How does a small protein grip a site that is partly an exposed strand and partly a patch of helices and loops? The strand offers backbone hydrogen bonds, while the side chains mix hydrocarbon with charge, so a binder must cover the greasy parts without stranding polar groups away from water. The target here is a GPW/gp25 family protein from an uncultured Rikenella species.

Target sequence: MSSKTITQIVRLGRKTLEESIRDNIRTILLTSRGEVPFRPRFGLGAERLLGGGMQSLDIAYEVADQLSRYEKRIKVRQVVTTEPEPGRREVAIHYEILSTTELQTLTISNQ

Starting binder, 81 residues: NDDEDERVEEDGGEPRLILTVSKEYSEKQIMRKALRVALRYIRRLERKGLYSIGAEIKAMNAAKILFRRLVAQAKALRAAQ

Structure prediction before any mutation:
Amino acid sequence: MSSKTITQIVRLGRKTLEESIRDNIRTILLTSRGEVPFRPRFGLGAERLLGGGMQSLDIAYEVADQLSRYEKRIKVRQVVTTEPEPGRREVAIHYEILSTTELQTLTISNQ
Amino acid sequence: NDDEDERVEEDGGEPRLILTVSKEYSEKQIMRKALRVALRYIRRLERKGLYSIGAEIKAMNAAKILFRRLVAQAKALRAAQ
């Protein structure tokens, strides 16, 4: 008659270091400020980053600032903003993984 | 005690949060334990040099899932008695 226990499991998914870094960069850049209530300065937001509300120099500065604060496993080498087709903004982040010296590029776009 | 109920396992490199509770626990007790197992995982990441804010957000979302599932399961078991 003693109460029974119950067990639940949540899997967090296997990720390599490279995948973990890429996912973290996406999270940092696409999360709007205020979405993480304990970290009011965290994030840029998809509309600010990709929707035309920021100039290219501001984008490079803000991306580098956010990544320096929240992704310390990398060195940001370059941030390039392009518009390969009318209305489609792309932001390419070129970075080095500090532990392996491997160079990587992550591209975020609104389309 | 809590170490047995609030476990982080990484078999094959796949981390899993495991939470065991009594079906008699209150929702507040279940939430507190779910948060603690997520914190155990976050501290493990810190020790391994793998902490990131994205990983923290995922761990907190996992705690929410554990909470909702265990509360629902405990309610179902009590109703079946």
């Amino acid at each position: 008659m003693s109460s029974k226990t119950i067990t639940q499991i949540v899997r967090l998914g296997r990720k390599t270091l490279e995948e973990s870094i890429r996912d973290n960069i996406r999270t940092i850049l696409l999360t709007s400020r205020g979405e993480v209530p304990f970290r009011p300065r965290f994030g840029l937001g998809a509309e600010r980053l990709l929707g035309g509300g920021m100039q290219s120099l501001d984008i490079a500065y803000e991306v580098a600032d956010q990544l320096s604060r929240y992704e310390k496993r990398i060195k940001v080498r370059q941030v390039v903003t392009t518009e390969p087709e009318p209305g489609r903004r792309e932001v390419a982040i070129h970075y080095e993984i500090l532990s392996t010296t491997e160079l990587q590029t992550l591209t975020i776009s609104n389309q | 005690n809590d170490d047995e109920d609030e476990r982080v396992e990484e078999d094959g490199g796949e981390p899993r949060l495991i939470l065991t509770v009594s079906k008699e626990y209150s929702e507040k007790q279940i939430m507190r334990k779910a948060l603690r197992v997520a914190l155990r995982y976050i501290r493990r990441l810190e020790r391994k040099g793998l902490y990131s804010i994205g990983a923290e957000i995922k761990a907190m979302n996992a705690a929410k899932i554990l909470f909702r599932r265990l509360v629902a399961q405990a309610k179902a078991l009590r109703a079946a008695q």

All structures and binding changes here come from computer prediction, with nothing measured at the bench. The binder lays its second strand along the target's strand and its second helix across the site. Each trial mutates the parent sequence, the best design so far, and is compared with it.

Q: What happens when we change binder leucine 70 to phenylalanine?

A: Predicted affinity is lower. Leu70, on the second helix, packs against target Ile6, Thr7 and Gln8, whereas the variant has no reliable pose. A rigid ring may fit poorly where the smaller, branched chain sits.

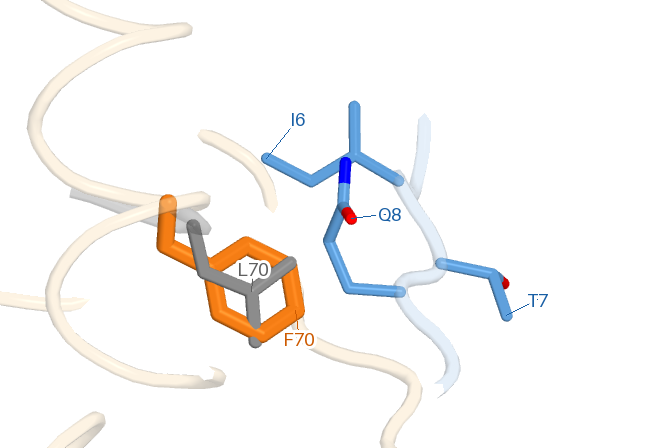
Leucine 70 (old, gray) to phenylalanine (new, orange), overlaid on the parent's pose, with target Ile6, Thr7 and Gln8 in blue. The close-ups each come from a single predicted structure, whose polar contacts are dashed; the text counts only contacts that most of the models share.

Q: And arginine 69 to tyrosine, next door?

A: This is predicted to weaken binding. Arg69 rests on target Gln8 and hydrogen-bonds to the backbone of Ile9. With tyrosine the binder cannot be placed confidently, perhaps because the ring lacks arginine's flexible reach.

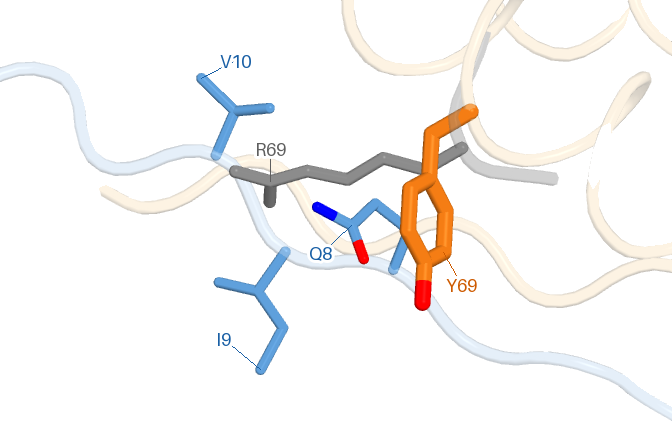
Arginine 69 to tyrosine, beside target Gln8, Ile9 and Val10.

Q: What about arginine 16 to methionine with leucine 17 to methionine, on the pairing strand?

A: The pair is predicted to strengthen binding, and this becomes the parent sequence. Arg16 packs on target Ile9 and Arg11, bringing two positive charges together; Met16 keeps the packing without the charge. Met17, like leucine, pairs with the backbone of target Val10 and packs on Leu12, though binder Pro15 loses its packing on Leu12. Relief of repulsion is plausible, but neither mutation is tested alone.

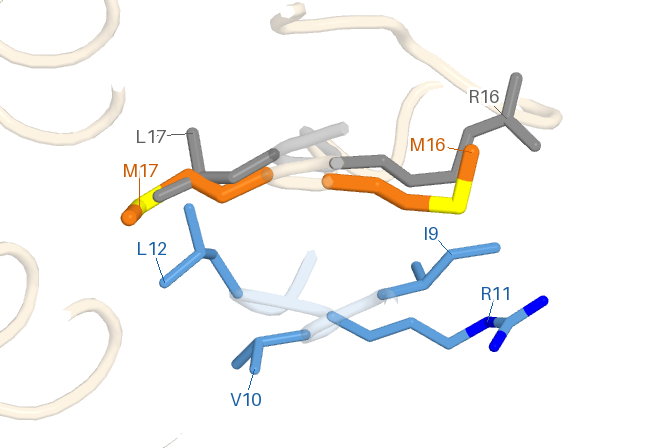
Arginine 16 to methionine and leucine 17 to methionine, against target Ile9 through Leu12.

Q: Suppose we change proline 15 to serine and methionine 17 to serine?

A: The result is a large predicted loss, with no dependable pose. In the parent, Pro15 pairs with the backbone of target Leu12 and touches Gly13, while Met17 packs on Leu12. Two serines probably offer less nonpolar cover and a floppier strand, though their effects cannot be separated.

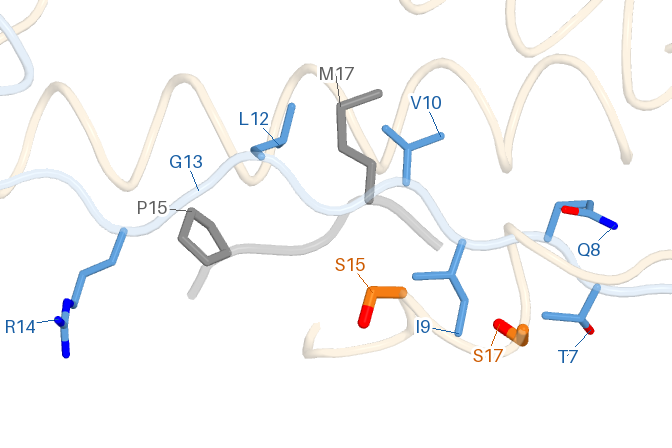
Proline 15 to serine and methionine 17 to serine, overlaid on the parent's pose near target Val10, Leu12 and Gly13.

Q: What does glutamate 56 to arginine do on the second helix?

A: Predicted affinity is essentially unchanged, so the parent stays. Glu56 forms a salt bridge with target Arg39, while Arg56 makes no lasting contact. Elsewhere, binder Ser22 gains a hydrogen bond to target Ser3. The bridge seems to contribute little here.

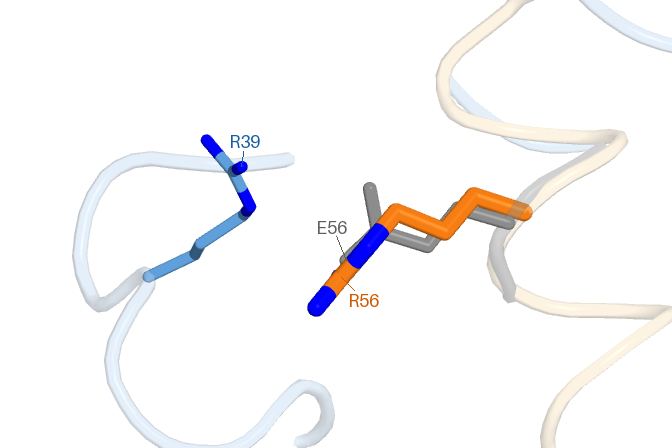
Glutamate 56 to arginine, near target Arg39.

Q: How about valine 21 to glutamate with leucine 70 to arginine?

A: This variant is expected to be a much weaker binder. Val21 pairs with the backbone of target Ile6, and both original side chains pack on that residue. No trustworthy pose remains, possibly because two charges now flank a hydrophobic group.

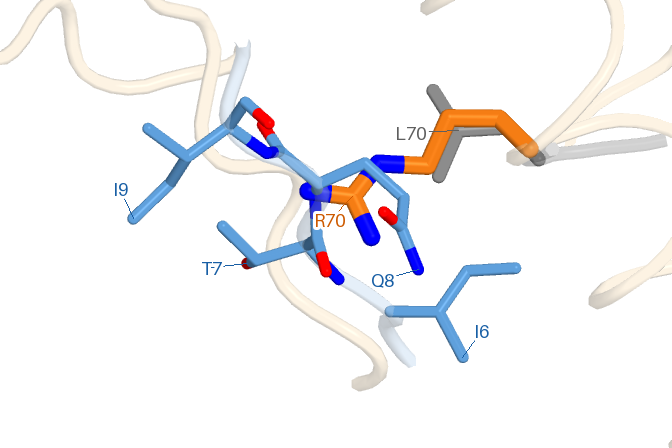
Leucine 70 to arginine, overlaid on the parent's pose beside target Ile6 through Ile9.

Q: What follows from serine 22 to isoleucine, at the strand's end?

A: A predicted loss. Ser22 only grazes target Lys4 and Thr5, and isoleucine grazes these and Ile6. Binder Leu77 gains packing on Ile6 and Pro15 shifts from target Gly13 to Leu12, while binder Leu70 loses Thr7. These small exchanges do not clearly explain the result.

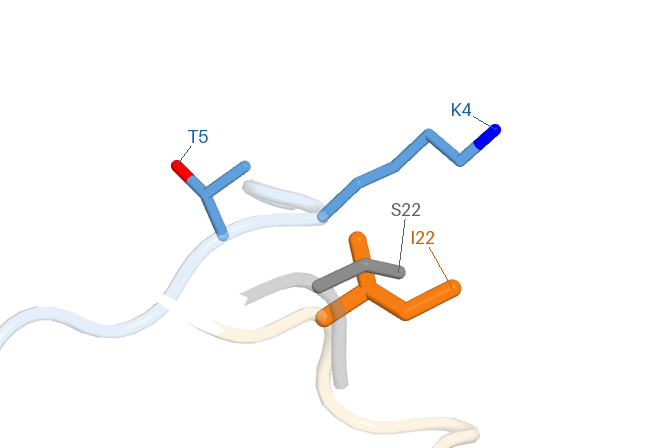
Serine 22 to isoleucine, beside target Lys4 and Thr5.

Q: On the first helix, what of tyrosine 41 to lysine?

A: Predicted affinity falls sharply, and the binder's placement becomes uncertain. Tyr41 packs on target Leu12. Lysine presumably covers that leucine poorly and adds positive charge near an already basic stretch.

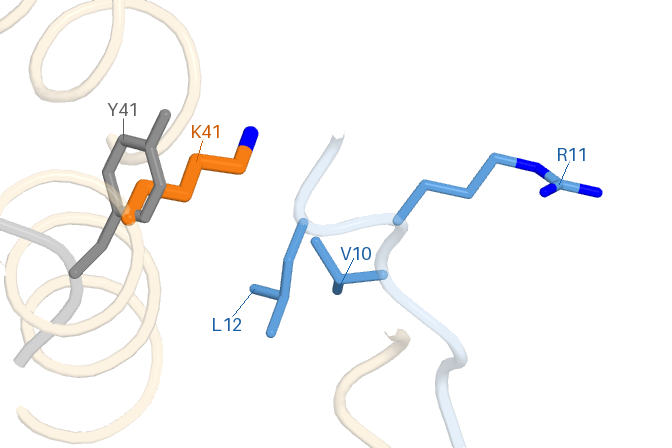
Tyrosine 41 to lysine, near target Val10, Arg11 and Leu12.

Q: What if we combine leucine 50 to isoleucine with leucine 70 to valine?

A: Together they are predicted to weaken binding. The binder's loop residue 50 loses its faint touch on target Ser20, and Val70 reaches Ile6 and Gln8 but misses Thr7. Despite some new contacts elsewhere, binder Thr20 and Val21 stop packing on target Thr5 and Ile6. Valine may be too short, but the other mutation could also contribute.

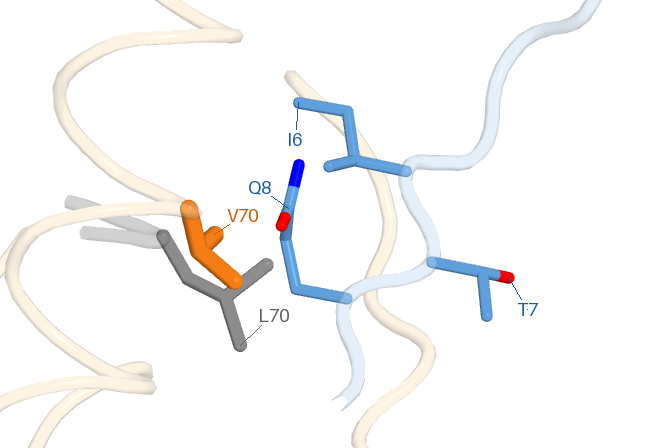
Leucine 70 to valine, against target Ile6, Thr7 and Gln8.

Q: And isoleucine 18 to glutamate with tyrosine 41 to arginine?

A: We see a large predicted loss and no credible pose. Ile18 packs on target Ile9, and Tyr41 on Leu12, so both mutations put charge against hydrocarbon. This agrees with the lysine result at 41, while leaving the separate cost at 18 unknown.

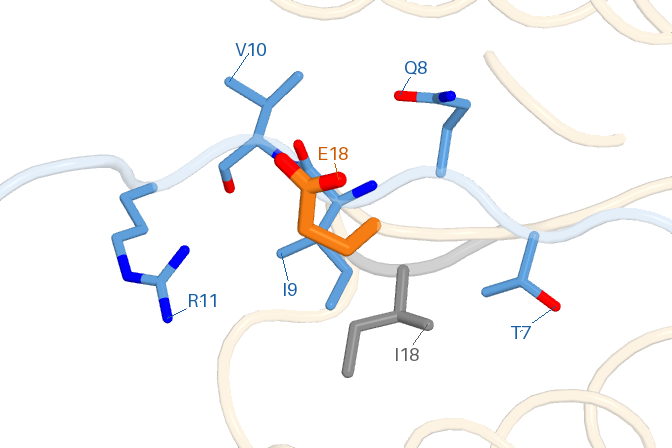
Isoleucine 18 to glutamate, overlaid on the parent's pose along target Thr7 through Arg11.

Q: At the start of the second helix, what does isoleucine 53 to asparagine do?

A: It is expected to make a weaker binder. Ile53 packs against target Arg39, Phe42 and Tyr70. Asn53 keeps all three contacts, and both it and binder Tyr51 gain hydrogen bonds to Arg39. Those bonds may not repay the cost of taking an amide out of water in this aromatic patch.

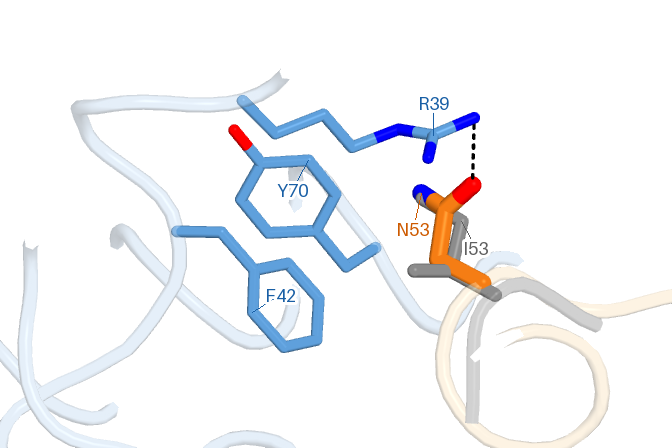
Isoleucine 53 to asparagine, among target Arg39, Phe42 and Tyr70.

Q: And the longer amide, isoleucine 53 to glutamine?

A: Predicted affinity is lower than the parent's. Gln53 hydrogen-bonds to target Arg39 and packs on Arg39 and Tyr70, but loses Phe42. A new backbone hydrogen bond from binder Gly12 to target Arg14 does not compensate. Both amides suggest a preference for hydrocarbon here.

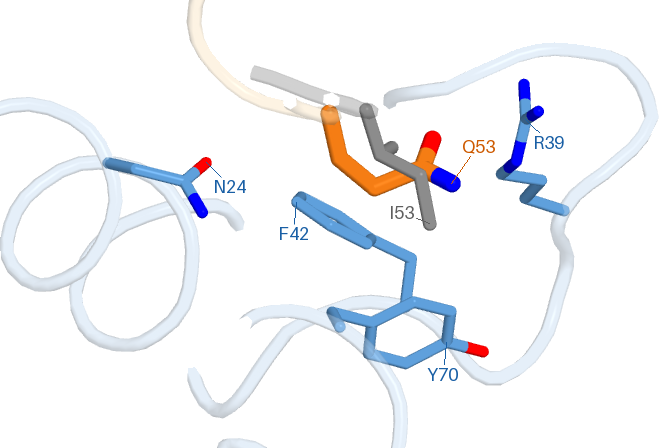
Isoleucine 53 to glutamine, with target Asn24, Arg39, Phe42 and Tyr70.

Q: Farther along that helix, what about lysine 58 to glutamate?

A: This brings a predicted gain and becomes the parent sequence. Lys58 packs on target Leu12 and hydrogen-bonds to its backbone, but lies near the positive Lys15. Glu58 gives up the hydrogen bond, keeps the packing and forms a salt bridge with Lys15. Turning repulsion into attraction is the likely benefit.

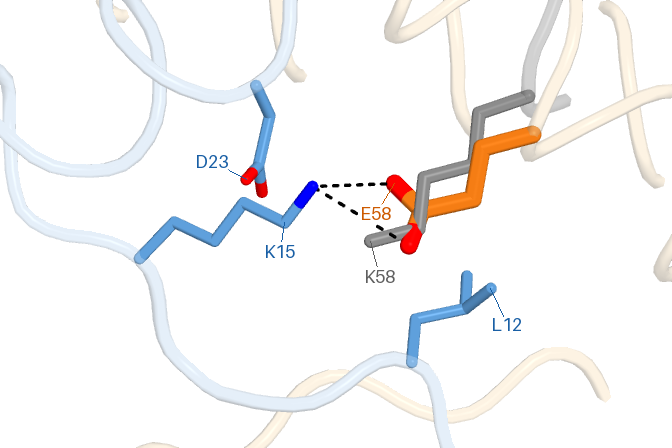
Lysine 58 to glutamate, with target Leu12, Lys15 and Asp23.

Q: How does methionine 17 to glutamate fare?

A: It is predicted to weaken binding greatly, leaving no reliable pose. Met17 pairs with the backbone of target Val10 and packs on Leu12. Glutamate could make the same backbone bond, so the trouble is probably a carboxylate in nonpolar surroundings.

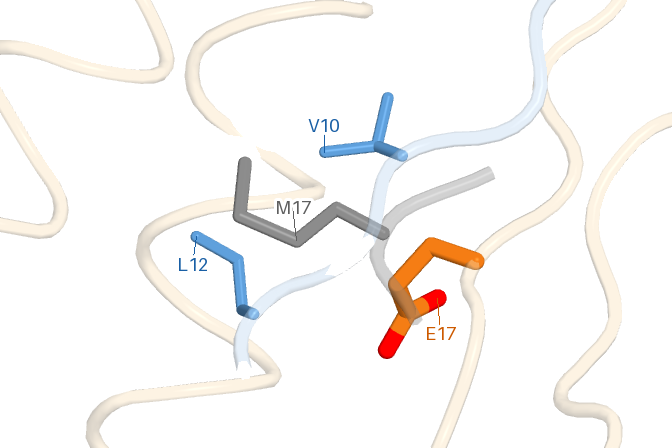
Methionine 17 to glutamate, beside target Val10 and Leu12.

Q: What happens with glutamate 14 to alanine, where the pairing strand begins?

A: Predicted affinity drops. Glu14 packs on target Arg11 and Gly13 and forms a salt bridge with Arg11, while alanine merely brushes Leu12 and Arg14. The loss of charge, reach or both may be responsible.

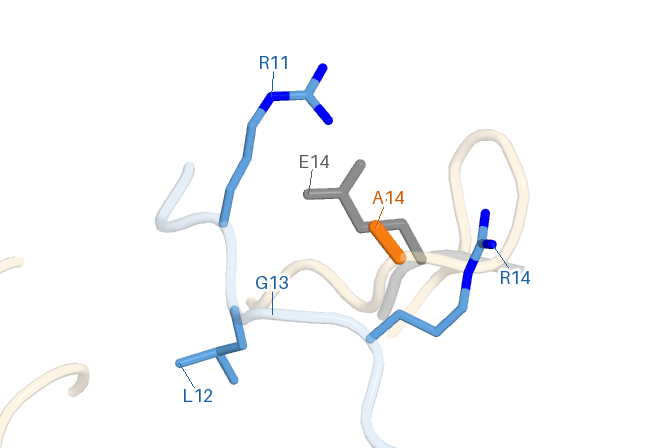
Glutamate 14 to alanine, near target Arg11 through Arg14.

Q: What about glutamate 56 to arginine together with glutamine 73 to glutamate?

A: The combination gives a predicted loss. Arg56 replaces the bridge to target Arg39 with a close pair of like charges. Glu73 retains glutamine's packing on target Ile6 and hydrogen bond to Gln8. Since Arg56 alone makes little difference in an earlier parent, we cannot simply blame it; the new charge at 73 may also matter.

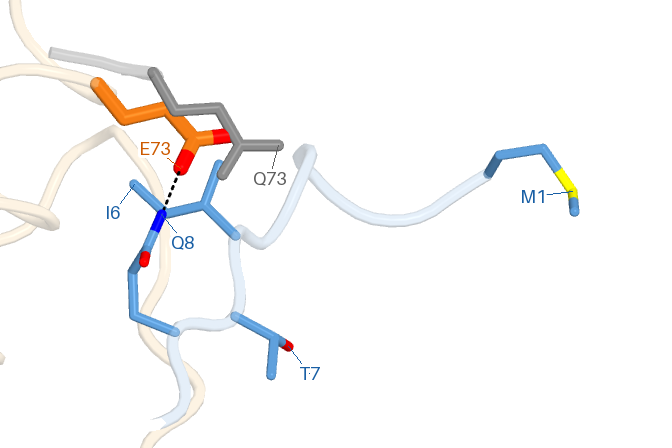
Glutamine 73 to glutamate, beside target Ile6, Thr7 and Gln8.

Q: Suppose we pair serine 52 to glutamine with glutamate 58 to valine?

A: The variant is expected to be a far weaker binder, and its pose is uncertain. Ser52, in the binder's loop, packs on target Asn24, where glutamine may be crowded. Valine cannot make Glu58's salt bridge to target Lys15. Either change could contribute.

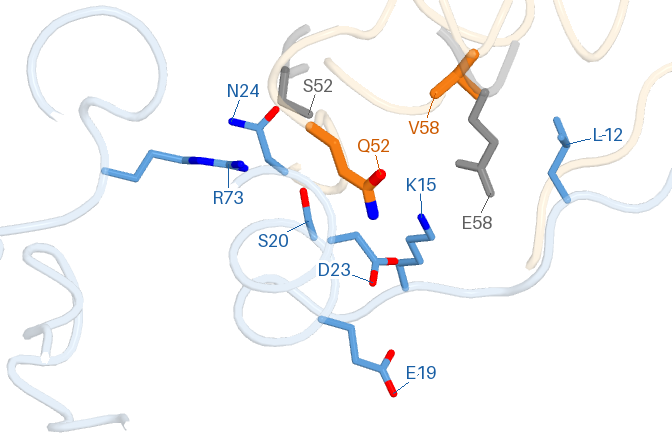
Serine 52 to glutamine and glutamate 58 to valine, overlaid on the parent's pose near target Leu12, Lys15 and Asn24.

Q: What does glycine 54 to alanine do, early in the second helix?

A: It yields a large predicted gain and becomes the parent sequence. Ala54 keeps glycine's backbone hydrogen bond to target Asn24 and adds packing on Asn24 and Thr27. The backbones of binder Leu50 and Ile53 also gain hydrogen bonds, to target Ser20 and Asn24 respectively. The methyl group probably fills a small gap, and alanine may steady the helix too.

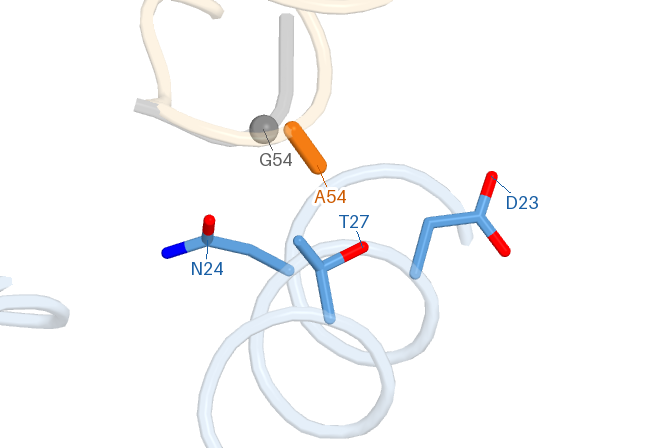
Glycine 54 to alanine, against target Asp23, Asn24 and Thr27.

Q: And isoleucine 53 to tryptophan?

A: Predicted affinity is much lower. Trp53 keeps the backbone bond to target Asn24 and the packing on Phe42, but trades Arg39 and Tyr70 for Val36. Binder Glu56 also loses its bridge to Arg39. Taken with the amides, this suggests that the patch selects for size and shape as well as hydrophobicity.

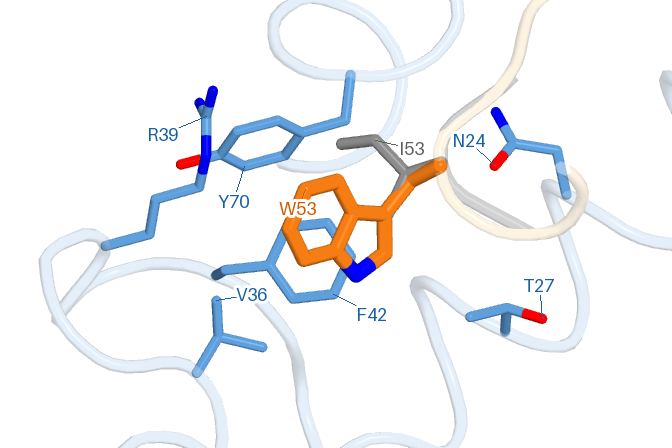
Isoleucine 53 to tryptophan, among target Val36, Arg39, Phe42 and Tyr70.

The best design overall carries arginine 16 to methionine, leucine 17 to methionine, glycine 54 to alanine and lysine 58 to glutamate. Its interface is modelled with confidence, and it is expected to be a much stronger binder than the starting design.

Final sequence: NDDEDERVEEDGGEPMMILTVSKEYSEKQIMRKALRVALRYIRRLERKGLYSIAAEIEAMNAAKILFRRLVAQAKALRAAQ

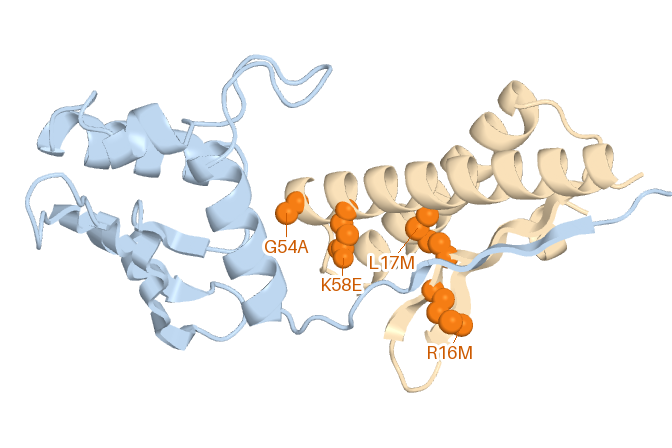
The final complex, with the target pale blue, the binder pale orange and side chains that differ from the start as orange spheres.

For this target, the predictions favor a strand that pairs with its backbone through binder positions 15, 17, 19 and 21, supported by nonpolar cover: Met17 and Tyr41 on target Leu12, Met16 and Ile18 on Ile9, and Val21 and Leu70 on Ile6. On the second helix, they favor Arg69 reaching the target's backbone, a small alanine at 54 against target Asn24 and Thr27, and a medium-sized hydrophobe, Ile53, against Arg39, Phe42 and Tyr70. Glutamates suit binder positions 14 and 58, near target Arg11 and Lys15, while the bridge from 56 appears less important. The predictions argue against charge at 17 or 41, amides at 53, and the aromatic replacements tried at 53, 69 and 70.